Side-chain substitutions in a minibinder against the UPF0235 protein Oter_1495

Target, the bacterial UPF0235 protein Oter_1495: MSSCTIAIKAIPNAPRNQIVGWLGDALKVKVHAPPLEGRANEELCEFLADELGLPRRAVSVLRGDTSRQKLVQIEGLDLAQLKAKLSSLD

Starting binder, 93 residues: SLQMFFYFVRYLPQLLRELRAAMKAGDKAAARDLLDDIKDQLENAEENPDIQAILRSAEENGLAGSDDPAGEGVALHKKQYKNYKDGVKRLNQ

The target site includes a stretch from Ile11 to Arg16, a loop bearing Pro34 and Pro35, and the positively charged Lys9, Lys28, Lys30 and Arg68. The binder meets it with helices 1 and 2. All structures and binding effects described here are computed, not measured in a laboratory. Each variant carries substitutions in the binder and is compared with the baseline, the best design so far.

Do Tyr7Phe and Gln41Arg together improve recognition of the target? Tyr7, in helix 1, rests against target Pro34, Pro35 and Leu36. Binder Gln41, in helix 2, hydrogen-bonds to target Asn13 and the Pro12 backbone.

Prediction: No, recognition worsens greatly. No reliable complex emerges. Arginine may be too long to replace glutamine's bonds and adds charge near a positive surface, but the two substitutions are not separated here.

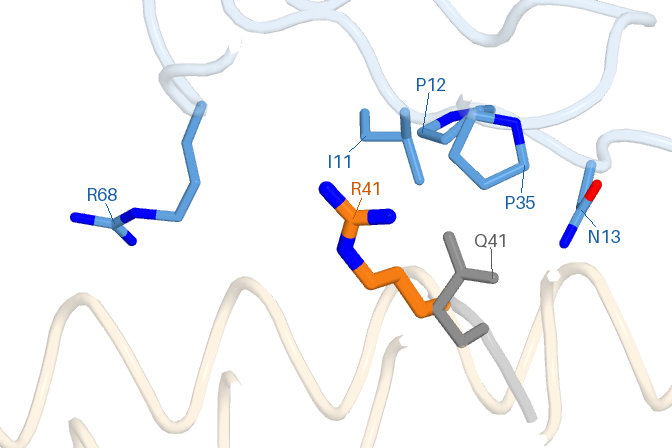
Gln41Arg, with the old side chain gray, the new one orange, and target Ile11, Pro12, Asn13, Pro35 and Arg68 blue. In every panel, a dashed line is a polar contact in that particular model; the text goes by what most predictions agree on, which may be fewer bonds.

What would you anticipate from Leu15Pro, which replaces a helix 1 leucine lying against target Arg68?

Prediction: A decline in binding. Proline only grazes Arg68, and binder Gln41 loses its hydrogen bonds to target Pro12 and Asn13. Lacking a backbone NH, proline may distort the helix and disturb the neighboring contacts.

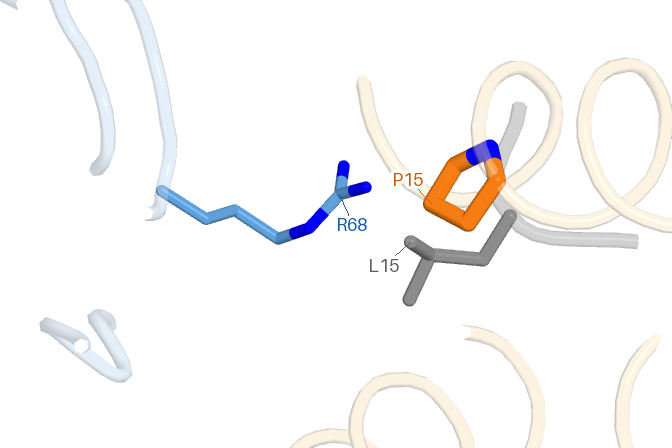
Leu15Pro beside target Arg68.

Can Ser57Ala be regarded as beneficial? This helix 3 serine has no lasting contact with the target.

Prediction: No, it is inconsequential. Alanine makes no steady contact either, so either small residue seems acceptable. The baseline keeps serine.

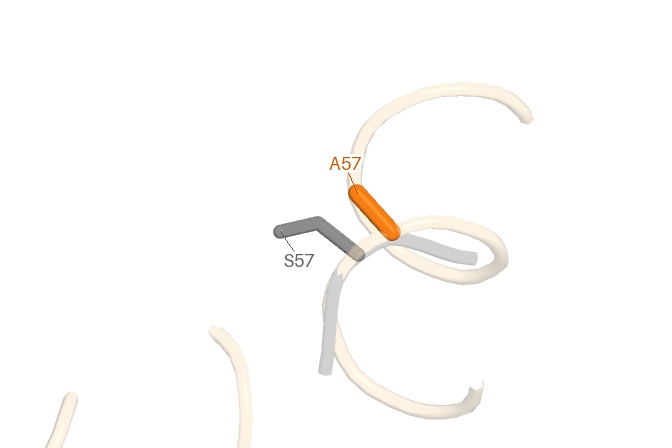
Ser57Ala, with no target residue close enough to show.

Is binding preserved, improved or reduced following Phe8His and Asn44Trp? Phe8, in helix 1, brushes target Asn13. Binder Asn44, in helix 2, lies against target Asn13, Ala14 and Pro15 and hydrogen-bonds to Lys30 and the Pro12 backbone.

Prediction: Reduced. The histidine makes no steady contact, and the tryptophan touches only target Asn13. The binder shifts: its Asp33 and Asp36 gain salt bridges to target lysines, while its Met4, Asp37 and Asp40 lose contacts. Tryptophan's bulk may force the move, though histidine could contribute.

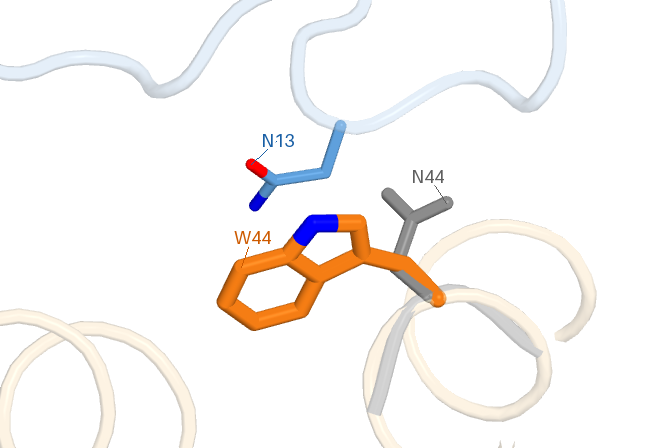
Asn44Trp beside target Asn13, with the old binder laid onto the new pose.

True or false: Glu47Val, replacing a helix 2 glutamate that skims target Pro15 and Arg16, is predicted to bind less tightly than the baseline.

Prediction: True, it binds less tightly. The variant has no dependable placement. Such faint contacts do not explain this, though losing negative charge near a positive site may matter.

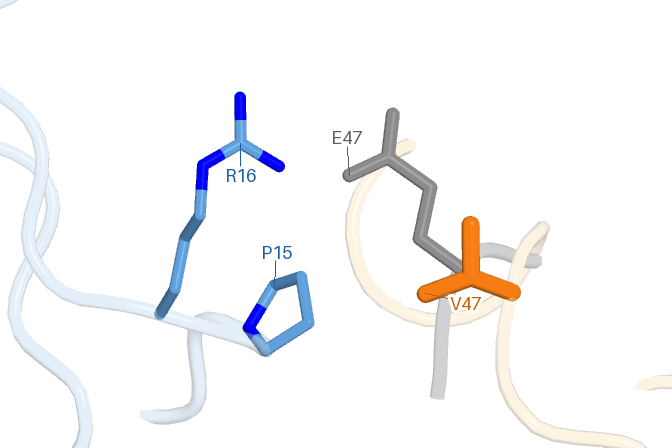
Glu47Val near target Pro15 and Arg16.

Do Phe8Glu and Asn44Arg improve recognition? Phe8 lightly touches target Asn13, while binder Asn44 fits against the target's Pro12 to Pro15 loop and bonds to Lys30.

Prediction: No, recognition worsens sharply. No convincing complex forms. Arginine could crowd the loop and repel target Lys30, but its effect cannot be separated from that of Phe8Glu.

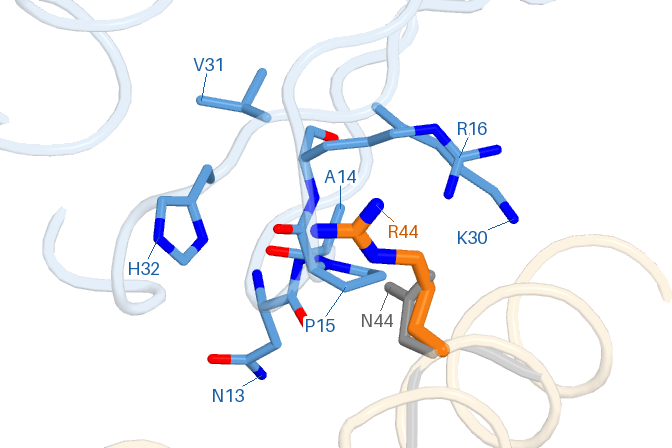
Asn44Arg laid onto the earlier design's pose, with target residues including Asn13, Pro15 and Lys30.

If you tried Leu42Phe, at a helix 2 position with no steady target contact, what would you anticipate?

Prediction: An improvement in binding, and Leu42Phe joins the baseline. Phenylalanine also makes no steady target contact, so contacts do not explain the gain. The larger side chain may support helix 2 through packing within the binder.

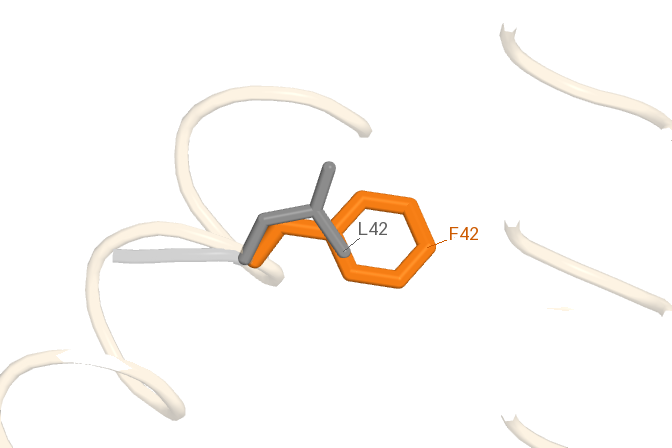
Leu42Phe, with no target residue near enough to draw.

Can Gly73Ala, in helix 4 and without a regular target partner, be regarded as beneficial?

Prediction: No, it is inconsequential, and glycine stays. Alanine generally favors helices, but here it remains clear of the target and brings no evident advantage.

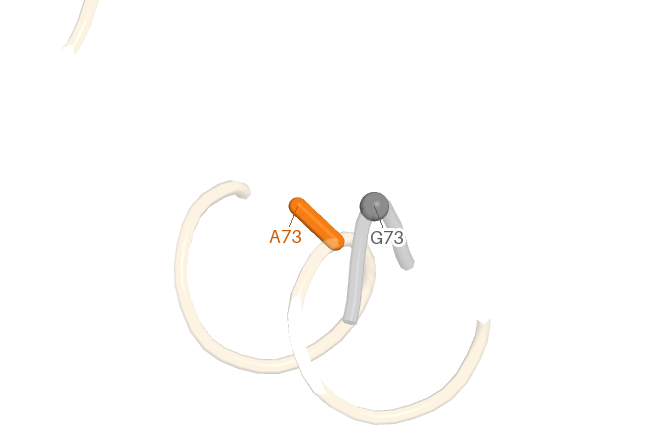
Gly73Ala, with no target residue in range.

Is binding preserved, improved or reduced following Glu43Lys and Glu47Asp? In the current baseline, both helix 2 glutamates form salt bridges with target Lys30.

Prediction: Greatly reduced. Both bridges vanish: the lysine has no steady partner, and the aspartate only grazes target Pro15. Charge reversal and shortened reach may both contribute.

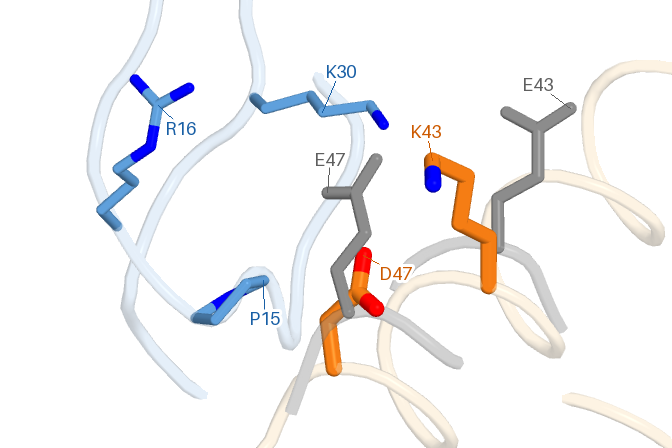
Glu43Lys and Glu47Asp with target Pro15, Arg16 and Lys30.

True or false: Asn44Asp, replacing the amide that bonds to target Lys30 and the Pro12 backbone, is predicted to bind less tightly than the baseline.

Prediction: True, far less tightly. The binder finds no reliable position. Aspartate is similar in size but cannot donate a hydrogen bond to a backbone carbonyl, which suggests that this donor matters more than extra negative charge.

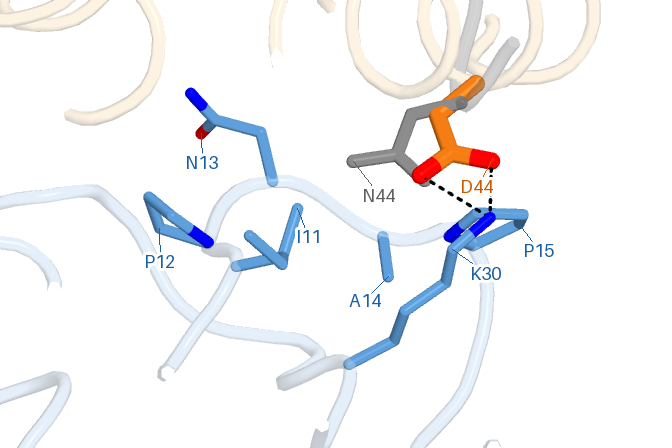
Asn44Asp with target Ile11 through Pro15 and Lys30.

Does Asp37Phe improve recognition? This helix 2 aspartate forms salt bridges with target Lys9 and Arg68 and also rests against the arginine.

Prediction: No, recognition is much worse. The binding arrangement becomes uncertain, probably because a neutral ring cannot pair with either positive charge.

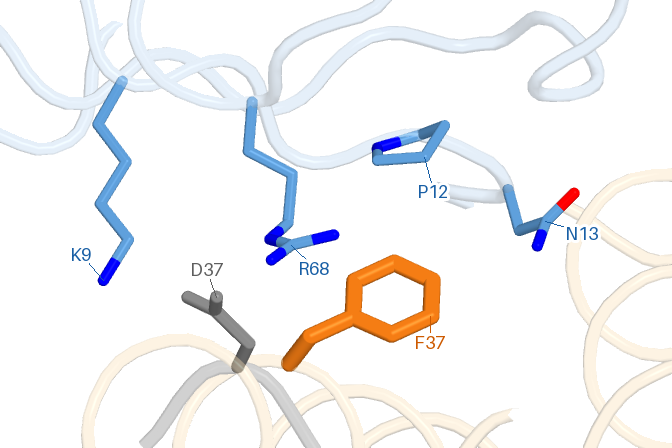
Asp37Phe laid onto the earlier design's pose, with target Lys9, Pro12, Asn13 and Arg68.

What would you anticipate from Leu15Trp? In this baseline the leucine makes only glancing contact with target Arg68.

Prediction: A steep decline in binding. No trustworthy complex emerges. Although leucine's contact is light, there may be too little room for an indole ring.

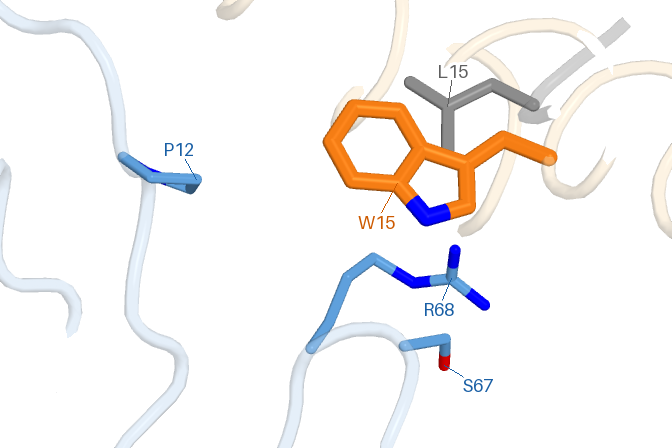
Leu15Trp near target Pro12, Ser67 and Arg68.

Can Tyr11Asp be regarded as beneficial? This helix 1 tyrosine lies against target Pro12 and Pro35.

Prediction: No, it is detrimental. Aspartate keeps only the Pro35 contact, and binder Asn44 loses its hydrogen bond to target Lys30. Aromatic rings pack well against prolines, and a short, charged side chain probably cannot span both.

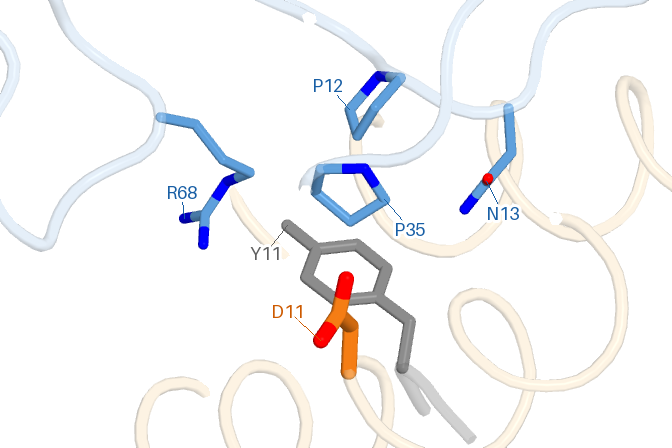
Tyr11Asp with target Pro12, Asn13, Pro35 and Arg68.

Is binding preserved, improved or reduced following Phe8Ile and Asn83Asp? Phe8 scarcely reaches target Asn13, and binder Asn83, in helix 4, has no steady target contact.

Prediction: Greatly improved, and both substitutions join the baseline. Isoleucine settles against target Asn13, while binder Asn44 gains a hydrogen bond to that residue's backbone and loses the one to target Lys30. The aspartate stays off the interface. Isoleucine may fit the loop better, and added negative charge may suit the site, but neither is tested alone.

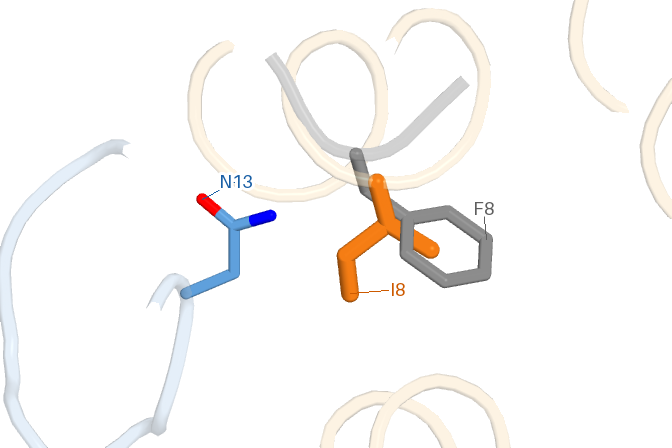
Phe8Ile beside target Asn13.

True or false: Asp37Trp, replacing the salt-bridge partner of target Lys9 and Arg68, is predicted to bind less tightly than the baseline.

Prediction: True, by a wide margin. The variant has no dependable placement. As with phenylalanine, the likely cause is a bulky ring where a compact acid paired with both charges.

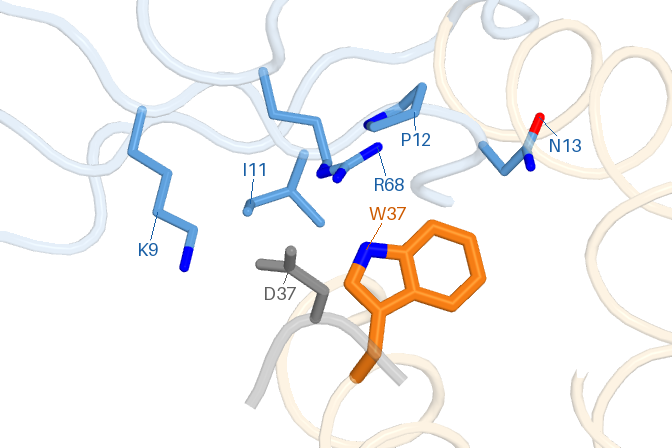
Asp37Trp laid onto the earlier design's pose, with target residues including Lys9, Ile11 and Arg68.

Does Asp40Phe improve recognition? This helix 2 aspartate touches target Ile11 and forms a salt bridge with Lys28.

Prediction: No, recognition worsens greatly. The ring reaches target Ile11, Ala14, Pro15 and Lys30, but the binder shifts. Its Asp33 and Asp37 gain salt bridges, while its Ile8 leaves target Asn13 and its Glu43 loses the bridge to target Lys30. The added contacts apparently cannot make up for the original charge pairing and alignment.

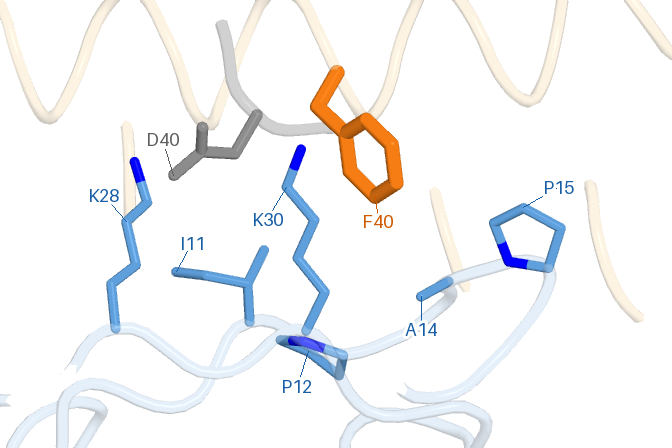
Asp40Phe with target residues including Ile11, Pro15, Lys28 and Lys30.

What would you anticipate from Tyr7Phe alone? The tyrosine now rests on target Pro34.

Prediction: Essentially no change in binding, and tyrosine stays. Phenylalanine contacts target Pro34 and Leu36, so the hydroxyl seems dispensable. This points to Gln41Arg as the likelier cause of the earlier paired loss, although the baseline differs.

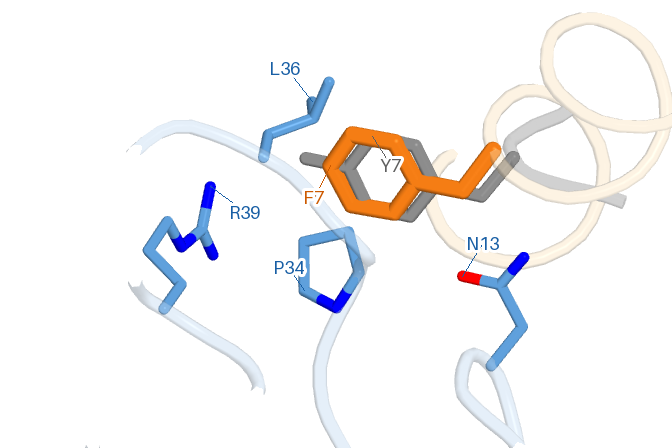
Tyr7Phe with target Asn13, Pro34, Leu36 and Arg39.

Can Leu15Phe with Leu34Met be regarded as beneficial? Leu15 lies against target Arg68, which binder Leu34, in helix 2, only brushes.

Prediction: No, the pair is strongly detrimental. No reliable complex forms. Crowding by a ring at position 15 would agree with the tryptophan result, but methionine may share responsibility.

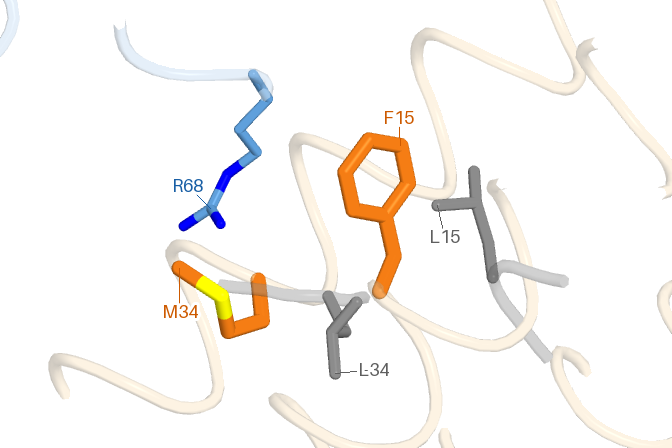
Leu15Phe and Leu34Met beside target Arg68.

The best design overall carries Phe8Ile, Leu42Phe and Asn83Asp, and is predicted to bind far better than the start.

Its sequence: SLQMFFYIVRYLPQLLRELRAAMKAGDKAAARDLLDDIKDQFENAEENPDIQAILRSAEENGLAGSDDPAGEGVALHKKQYKDYKDGVKRLNQ

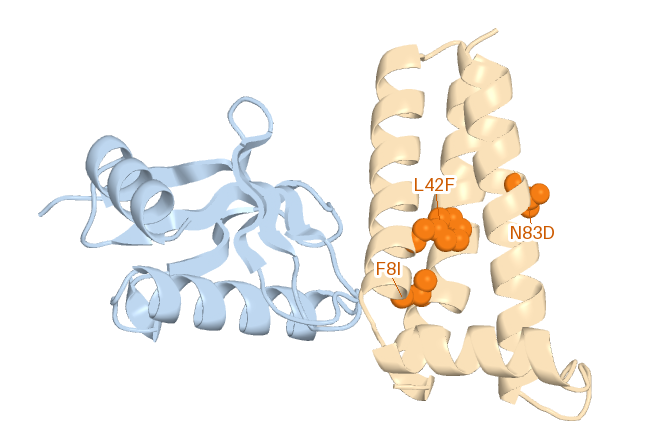
The final complex, with the target pale blue, the binder pale orange, and side chains that differ from the start as orange spheres.

Against this target, the predictions favor an acidic face on binder helix 2: Asp37 for target Lys9 and Arg68, Asp40 for target Lys28, and Glu43 and Glu47 for target Lys30. Opposite the target's Pro12 and Asn13, they favor the neutral amides of binder Gln41 and Asn44, which can hydrogen-bond to the loop's backbone.

On binder helix 1, they favor aromatic rings at positions 7 and 11 against the target's prolines, and leucine at 15 beside target Arg68. Binder Met4 and Glu18 also make contacts but are not varied. Phe42 is favored away from the interface, and Ile8 and Asp83 are favored as a pair. The predictions argue against rings in place of the binder's Asp37 or Asp40, proline or large rings at 15, an acid at 11 or 44, and probably any added positive charge facing this basic site.